# Residue swaps in an antibody Fv against a HicA family toxin

The target was a bacterial HicA family toxin: MKSYISREIIKILKDNGWEETGESRGSHHYFVNPDKPESGKVTVPHPRKDIPIATVKAIFKQAGIQF

The starting Fv, numbered sequentially along each chain: VH: EVQLVQSGAEVKKPGESLKISCKGSGYTSTSYQIGWVRQMPGKGLEWMGMIRPVNNDIRYSPSFQGQVTISADKSITTAYLQWSSLKASDTAMYYCARRPSLFKKPEGDPWGQGTLVTVSS VL: DIVMTQTPLSSPVTLGQPASISCRSSQSLLLNGLFNLLSWLQQRPGQPPRLLIYKATNRASGVPDRFSGSGAGTDFTLKISRVEAEDVGVYYCMQSYGAQWTFGGGTKVEIK

Here is the predicted structure of the unmutated complex.
């Protein structure tokens, strides 16, 4: 199964207006988007070199990013 | 430190085209939002639209949709505002501005110095 | 569109006296329970706008402490505790909640 590096996911989020809050819970970092206030917070496990594709899909779905 | 430097004042006739620029410095990210704001003589501030250069995400105010074109060249950190056919009512000061950051103290969410556009016959 | 209603339109004040400017939004500007996405701008005569206050209450770098922002949700206030001659100009509130910006109509502060 193909996996993704967390830094790649974070770059895509930032390119789409998501800003890192600086808060974390364990390895999970939080992101918010002032352009999309209805989308709530998005979390990314970071740093990670091996994020399962199912988790990547869930992150992008919540962020409103076509995957 | 973040700076936005706009192109110089323009004097034009109705029907002429025009492209003005907003060059950013002091930052390397192209994910920041650059907005364009009009101020007609003696009036308030009006948001015209914005661009996020990294993904060419462009949004227009409904009042300006179809009236202007917003673009960017991210290789030189420059945003543009252009008209295909100027009207006398386009006479105004035009500002570019970067959106305020949520989580960093704004040492560079600045306003450009403005570009005065005068359109007269 | 989020409508920003700013009052008063004109605020003539005596030097050294306080000024207070109100801004009301047609909907809450509170992002995710975290921040109110409301800024205050100062435009001195003949100059571009300058950021004074961001996130409703935070002063930008180089802004004197006589400027303070308060409020949350839909009601916001800019106060100048003691107006100085250099404070003459037009003040705008600005919302950046969502994909569009909107501005209040402006308040002209002038010395009487």

Every structure and binding outcome here came from a prediction, and none was measured.

## 1. Heavy V54N

Heavy V54, in CDR-H2, rested against target D15. With V54N, the predicted binding verdict was about steady relative to the template, meaning the best design so far.

The asparagine kept that contact and added a hydrogen bond to D15, while heavy N55 reached target N16. Light N32 lost its hydrogen bond to the backbone of target P37, so gains and losses may have cancelled. The starting design remained the template.

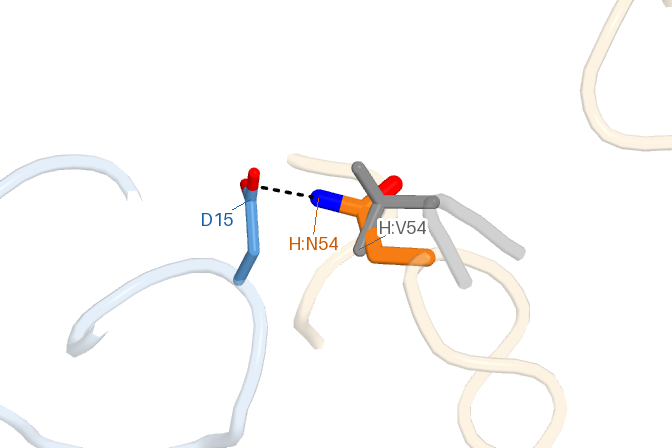
Heavy V54N beside target D15, with the old side chain gray, the new one orange and target residues blue. Only one of the repeated predictions is pictured each time, with dashes for its possible hydrogen bonds; the text follows the consensus of the predictions, so the two can differ.

## 2. Light G98S

Light G98, in CDR-L3, made a backbone-to-backbone hydrogen bond with target P34. Predicted affinity following G98S decreased sharply from the template's.

The variant could not be placed reliably on the target, leaving its contacts unknown. Such a close backbone approach may leave no room for a side chain, or may need a loop shape that glycine adopts most easily. Glycine was kept.

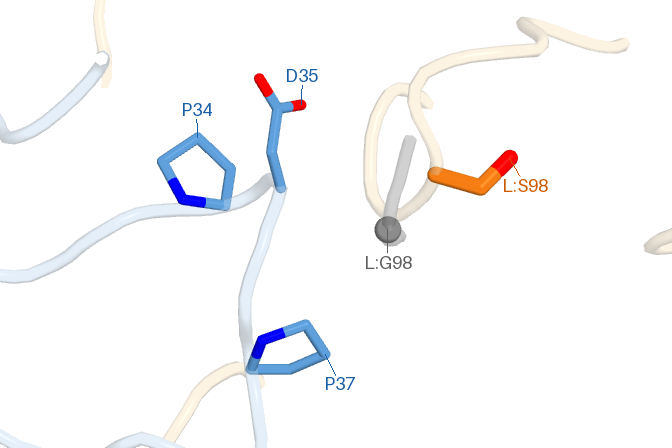
Light G98S with target P34, D35 and P37.

## 3. Heavy R52Y

Heavy R52, in CDR-H2, formed a salt bridge with target D35. For the R52Y variant, binding was expected to be weaker than the template's.

The tyrosine lay against target G17. Light A99 gained a backbone hydrogen bond with target D35, and light N32 lost its bond to target P37. A neutral ring probably could not replace the charge pairing, and the swap was dropped.

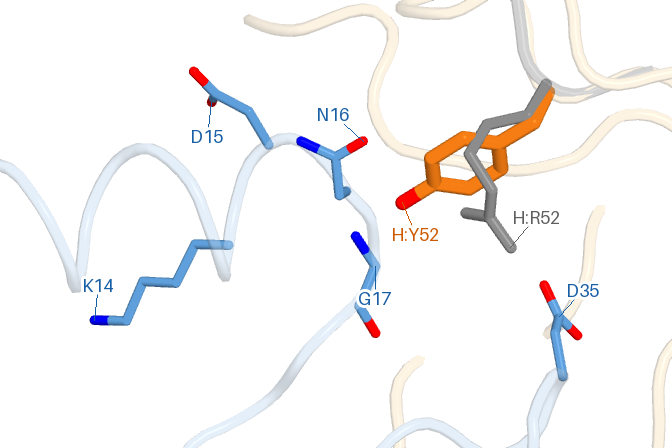
Heavy R52Y near target G17 and D35, with the old binder laid onto the new pose.

## 4. Light L31Y

Light L31, in CDR-L1, sat on a nonpolar patch formed by target V32, P34 and P37. Relative to the template, modelled binding deteriorated with L31Y.

The tyrosine covered the same patch and also met target N33, hydrogen bonding to its backbone. Neighbouring light N32 lost its hold on target P37 and G40. One possible reason was that burying a polar hydroxyl cost more than the new bond repaid. Leucine stayed.

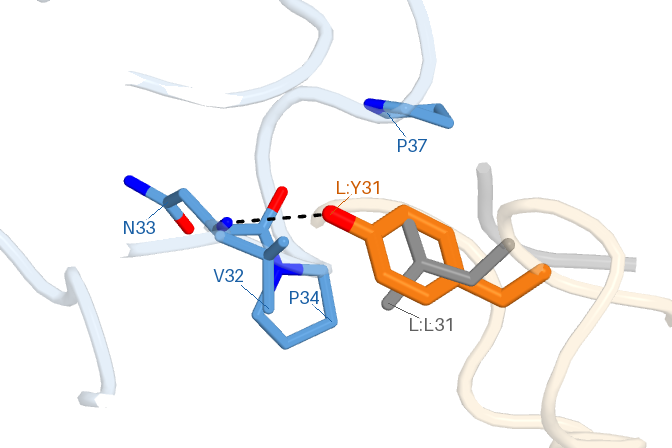
Light L31Y with target V32, N33, P34 and P37.

## 5. Heavy R52E

This swap reversed the charge of heavy R52, the salt-bridge partner of target D35. Following R52E, the complex was predicted to be far less stable than the template's.

No trustworthy binding arrangement emerged. Glutamate presumably removed the attraction to D35 and put repulsion in its place. The template kept its arginine.

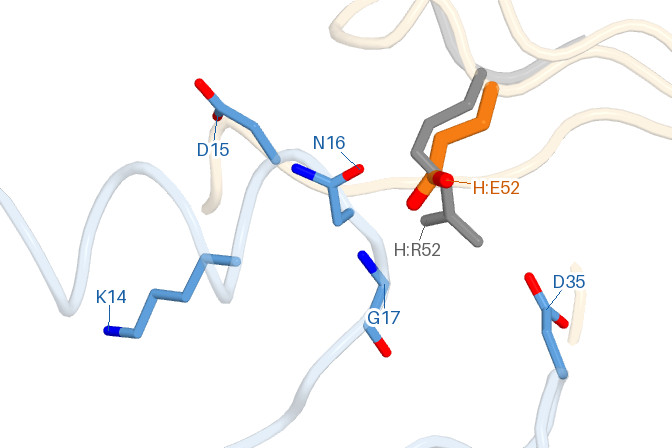
Heavy R52E laid onto the earlier design's pose, near target D15, N16 and D35.

## 6. Heavy M50H

Heavy M50, in CDR-H2, had no consistent contact with the target. Given M50H, computed binding rose, and this variant became the template.

The histidine only grazed target D35, while light L34 gained contact with target V32. A polar side chain may have suited the charged surroundings of D35 better than methionine, though so faint a contact left the cause uncertain.

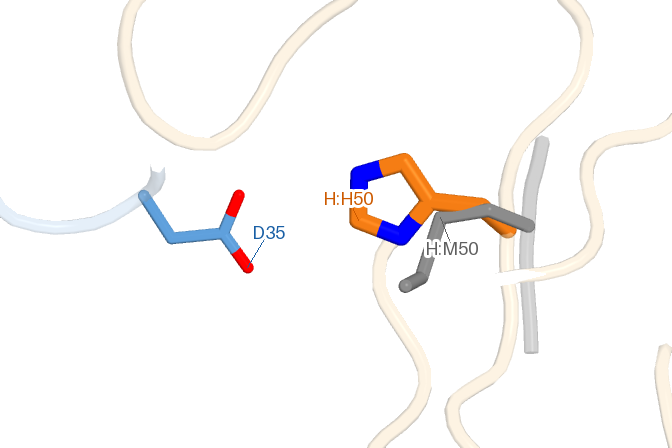
Heavy M50H with target D35.

## 7. Heavy P53L

Heavy P53, also in CDR-H2, made no lasting contact with the target. The predicted verdict on P53L was that binding worsened against the new template.

Leucine did not engage the target either, but heavy D57 now sat near the like-charged target D35. Contacts between heavy R52 and target G17, and between light L34 and target V32, disappeared. Proline probably held the loop in a useful shape, and it was retained.

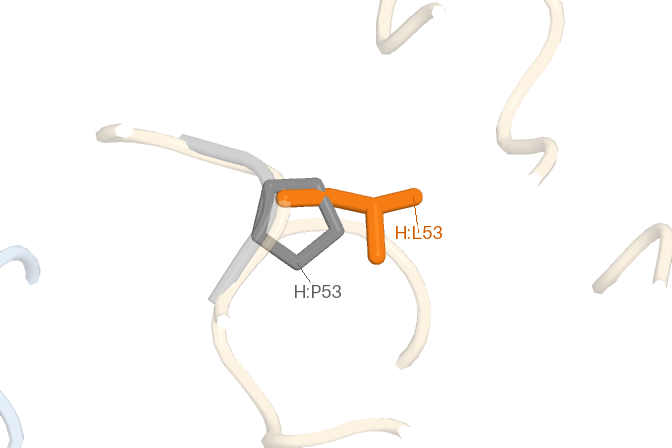
Heavy P53L, with no target residue near enough to draw.

## 8. Heavy P100L

Heavy P100, in CDR-H3, had no regular partner on the target. With the template as reference, predicted affinity increased following P100L, and the swap was carried forward alongside heavy M50H.

The leucine just brushed target E19, and heavy R52 lost contact with target G17. These contacts did not explain the gain. Removing proline's backbone constraint may have let the loop settle more favorably.

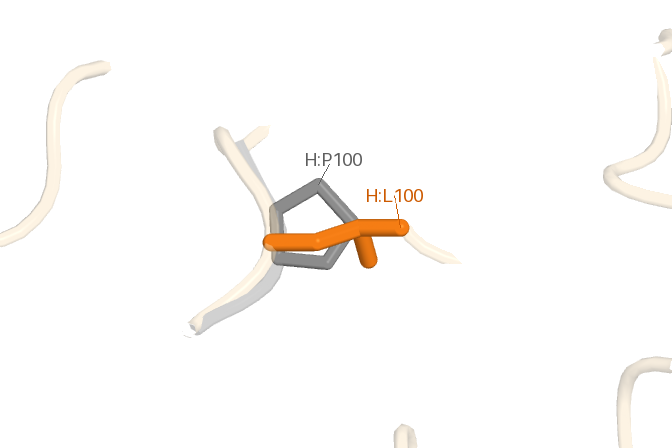
Heavy P100L, with no target residue within drawing range.

## 9. Heavy R52L

In this template, heavy R52 leaned on target N16 and still paired with target D35. Binding of the R52L variant was expected to be weaker than the template's.

Leucine preserved the N16 contact but gave up the salt bridge. Together with the tyrosine and glutamate variants, this suggested that the position needed its positive charge. Arginine stayed.

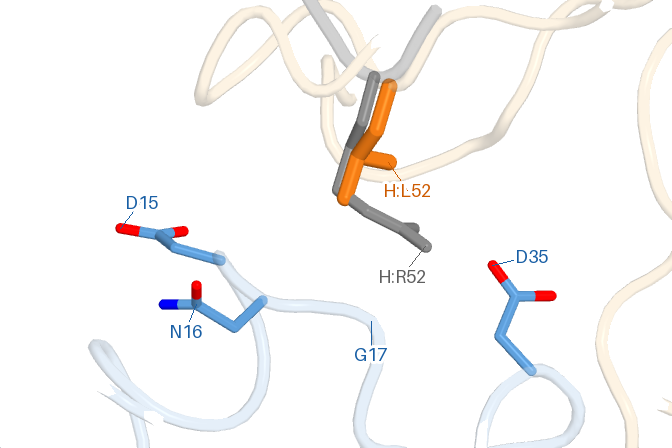
Heavy R52L with target D15, N16, G17 and D35.

## 10. Heavy S101G

Heavy S101, in CDR-H3, hydrogen bonded to target E19. With S101G, modelled binding persisted essentially unchanged, and the template stood.

Glycine lost the bond and made only glancing contact with E19. The bond was apparently worth little, perhaps because water could satisfy the glutamate about as well.

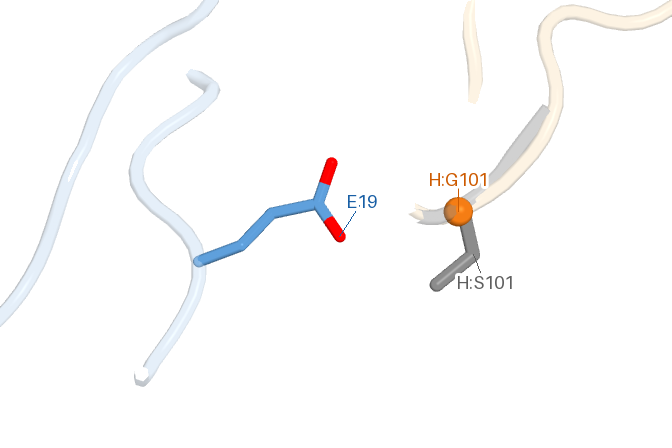
Heavy S101G with target E19.

## 11. Heavy S31R

Heavy S31, in CDR-H1, only just reached target K14 and D15. Following S31R, the complex was predicted to be more stable, and the swap joined heavy M50H/P100L in the template.

The arginine lay along target K14 and formed a salt bridge with target D15. Its length and charge likely turned a marginal contact into a useful one.

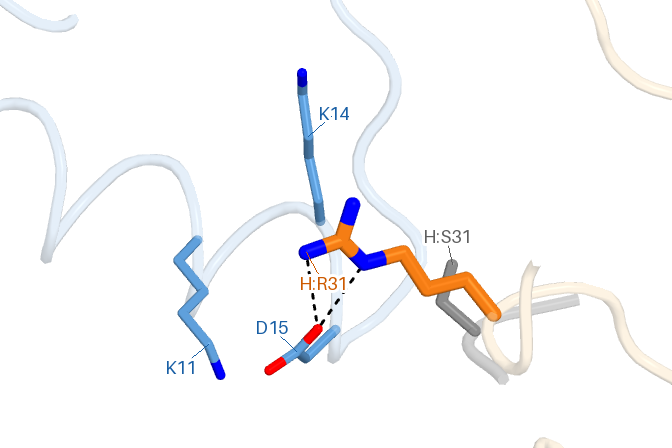
Heavy S31R with target K11, K14 and D15.

## 12. Light N32W

Light N32, in CDR-L1, touched target V32, G40 and K41 and hydrogen bonded to the backbone of target P37. Given N32W, computed binding dropped below the template's.

Tryptophan kept the V32 and K41 contacts but lost the others, and light L34 came away from target V32. The bulky ring probably fitted this target loop poorly and disturbed its own neighbours. Asparagine was kept.

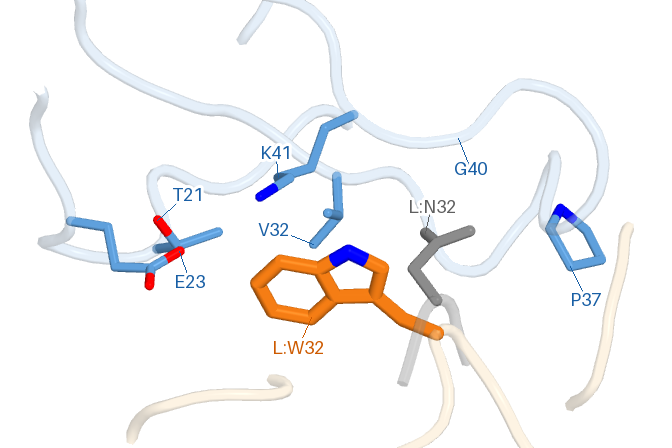
Light N32W among target residues including V32, P37, G40 and K41.

## 13. Light L31F

Light L31 still lay across target V32, P34 and P37. For L31F, the predicted binding verdict was roughly steady, so the template did not change.

Phenylalanine held the patch and added target N33, while light N32 lost its interactions with target V32, P37 and G40. Tyrosine had disturbed light N32 similarly, which pointed to its hydroxyl as the liability, although the two rings were tried on different templates.

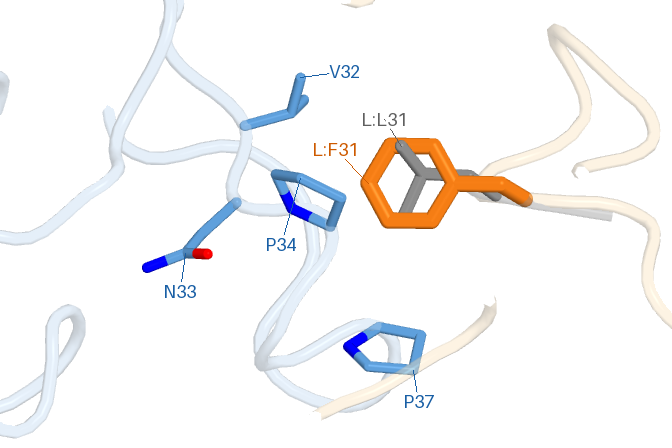
Light L31F with target V32, N33, P34 and P37.

## 14. Heavy S101E

This swap put an acid in place of heavy S101, the serine bonded to target E19. Predicted affinity following S101E was maintained near the template's level.

The glutamate lost the bond and scarcely met E19, which may have spared it much repulsion. As with glycine, the side chain here seemed to matter little. Serine remained.

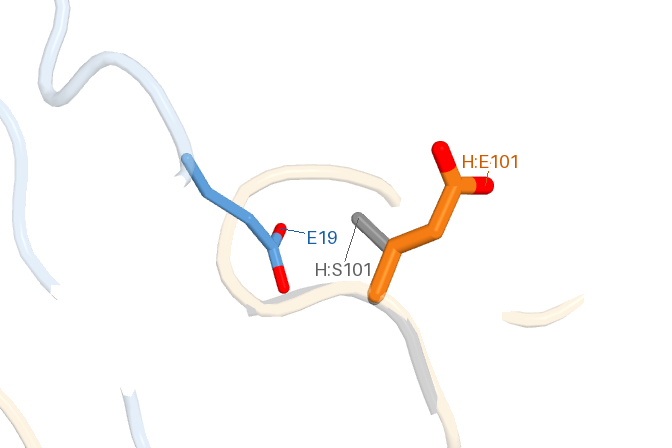
Heavy S101E with target E19.

## 15. Light L37I

Light L37, in CDR-L1, rested on target P34. For the L37I variant, binding was expected to be on par with the template's.

Isoleucine, which branches closer to the backbone, made no persistent target contact. The leucine's contact therefore seemed a minor contribution. The swap was not carried forward.

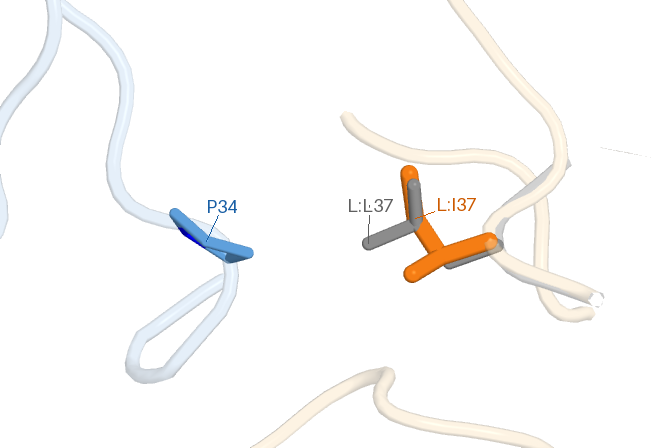
Light L37I with target P34.

## The final design and what the target wants

The best design carried heavy S31R/M50H/P100L with an unchanged light chain. Its interface was modelled with confidence, and it was predicted to bind far better than the start.

Final sequence: VH: EVQLVQSGAEVKKPGESLKISCKGSGYTSTRYQIGWVRQMPGKGLEWMGHIRPVNNDIRYSPSFQGQVTISADKSITTAYLQWSSLKASDTAMYYCARRLSLFKKPEGDPWGQGTLVTVSS VL: DIVMTQTPLSSPVTLGQPASISCRSSQSLLLNGLFNLLSWLQQRPGQPPRLLIYKATNRASGVPDRFSGSGAGTDFTLKISRVEAEDVGVYYCMQSYGAQWTFGGGTKVEIK

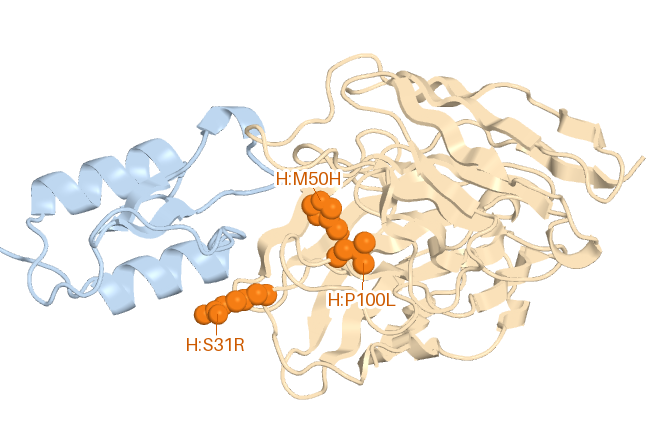
The final complex, with the target pale blue, the binder pale orange and the side chains of heavy S31R/M50H/P100L as orange spheres.

The predictions favored positive side chains facing the target's aspartates. Heavy R52 and R99 paired with target D35, supported by a hydrogen bond from heavy Q33, while the long heavy R31 reached target D15. Histidine at heavy 50 and leucine at heavy 100 also helped, despite hardly contacting the target.

Around target V32, P34 and P37, the favored design offered largely nonpolar surfaces: leucine at light 31, where phenylalanine did about as well, together with light L34 and Y97. Heavy L102 and F103 extended this cover to target E19 through T21, though neither was varied. Close approaches to the target backbone favored glycine at light 98 and a compact, polar asparagine at light 32. Heavy 54, heavy 101 and light 37 tolerated the swaps tried.

The predictions argued most strongly against an acid at heavy 52 and against even a small serine at light 98. They also disfavored neutral replacements for heavy R52, leucine in place of heavy P53, tyrosine at light 31 and tryptophan at light 32.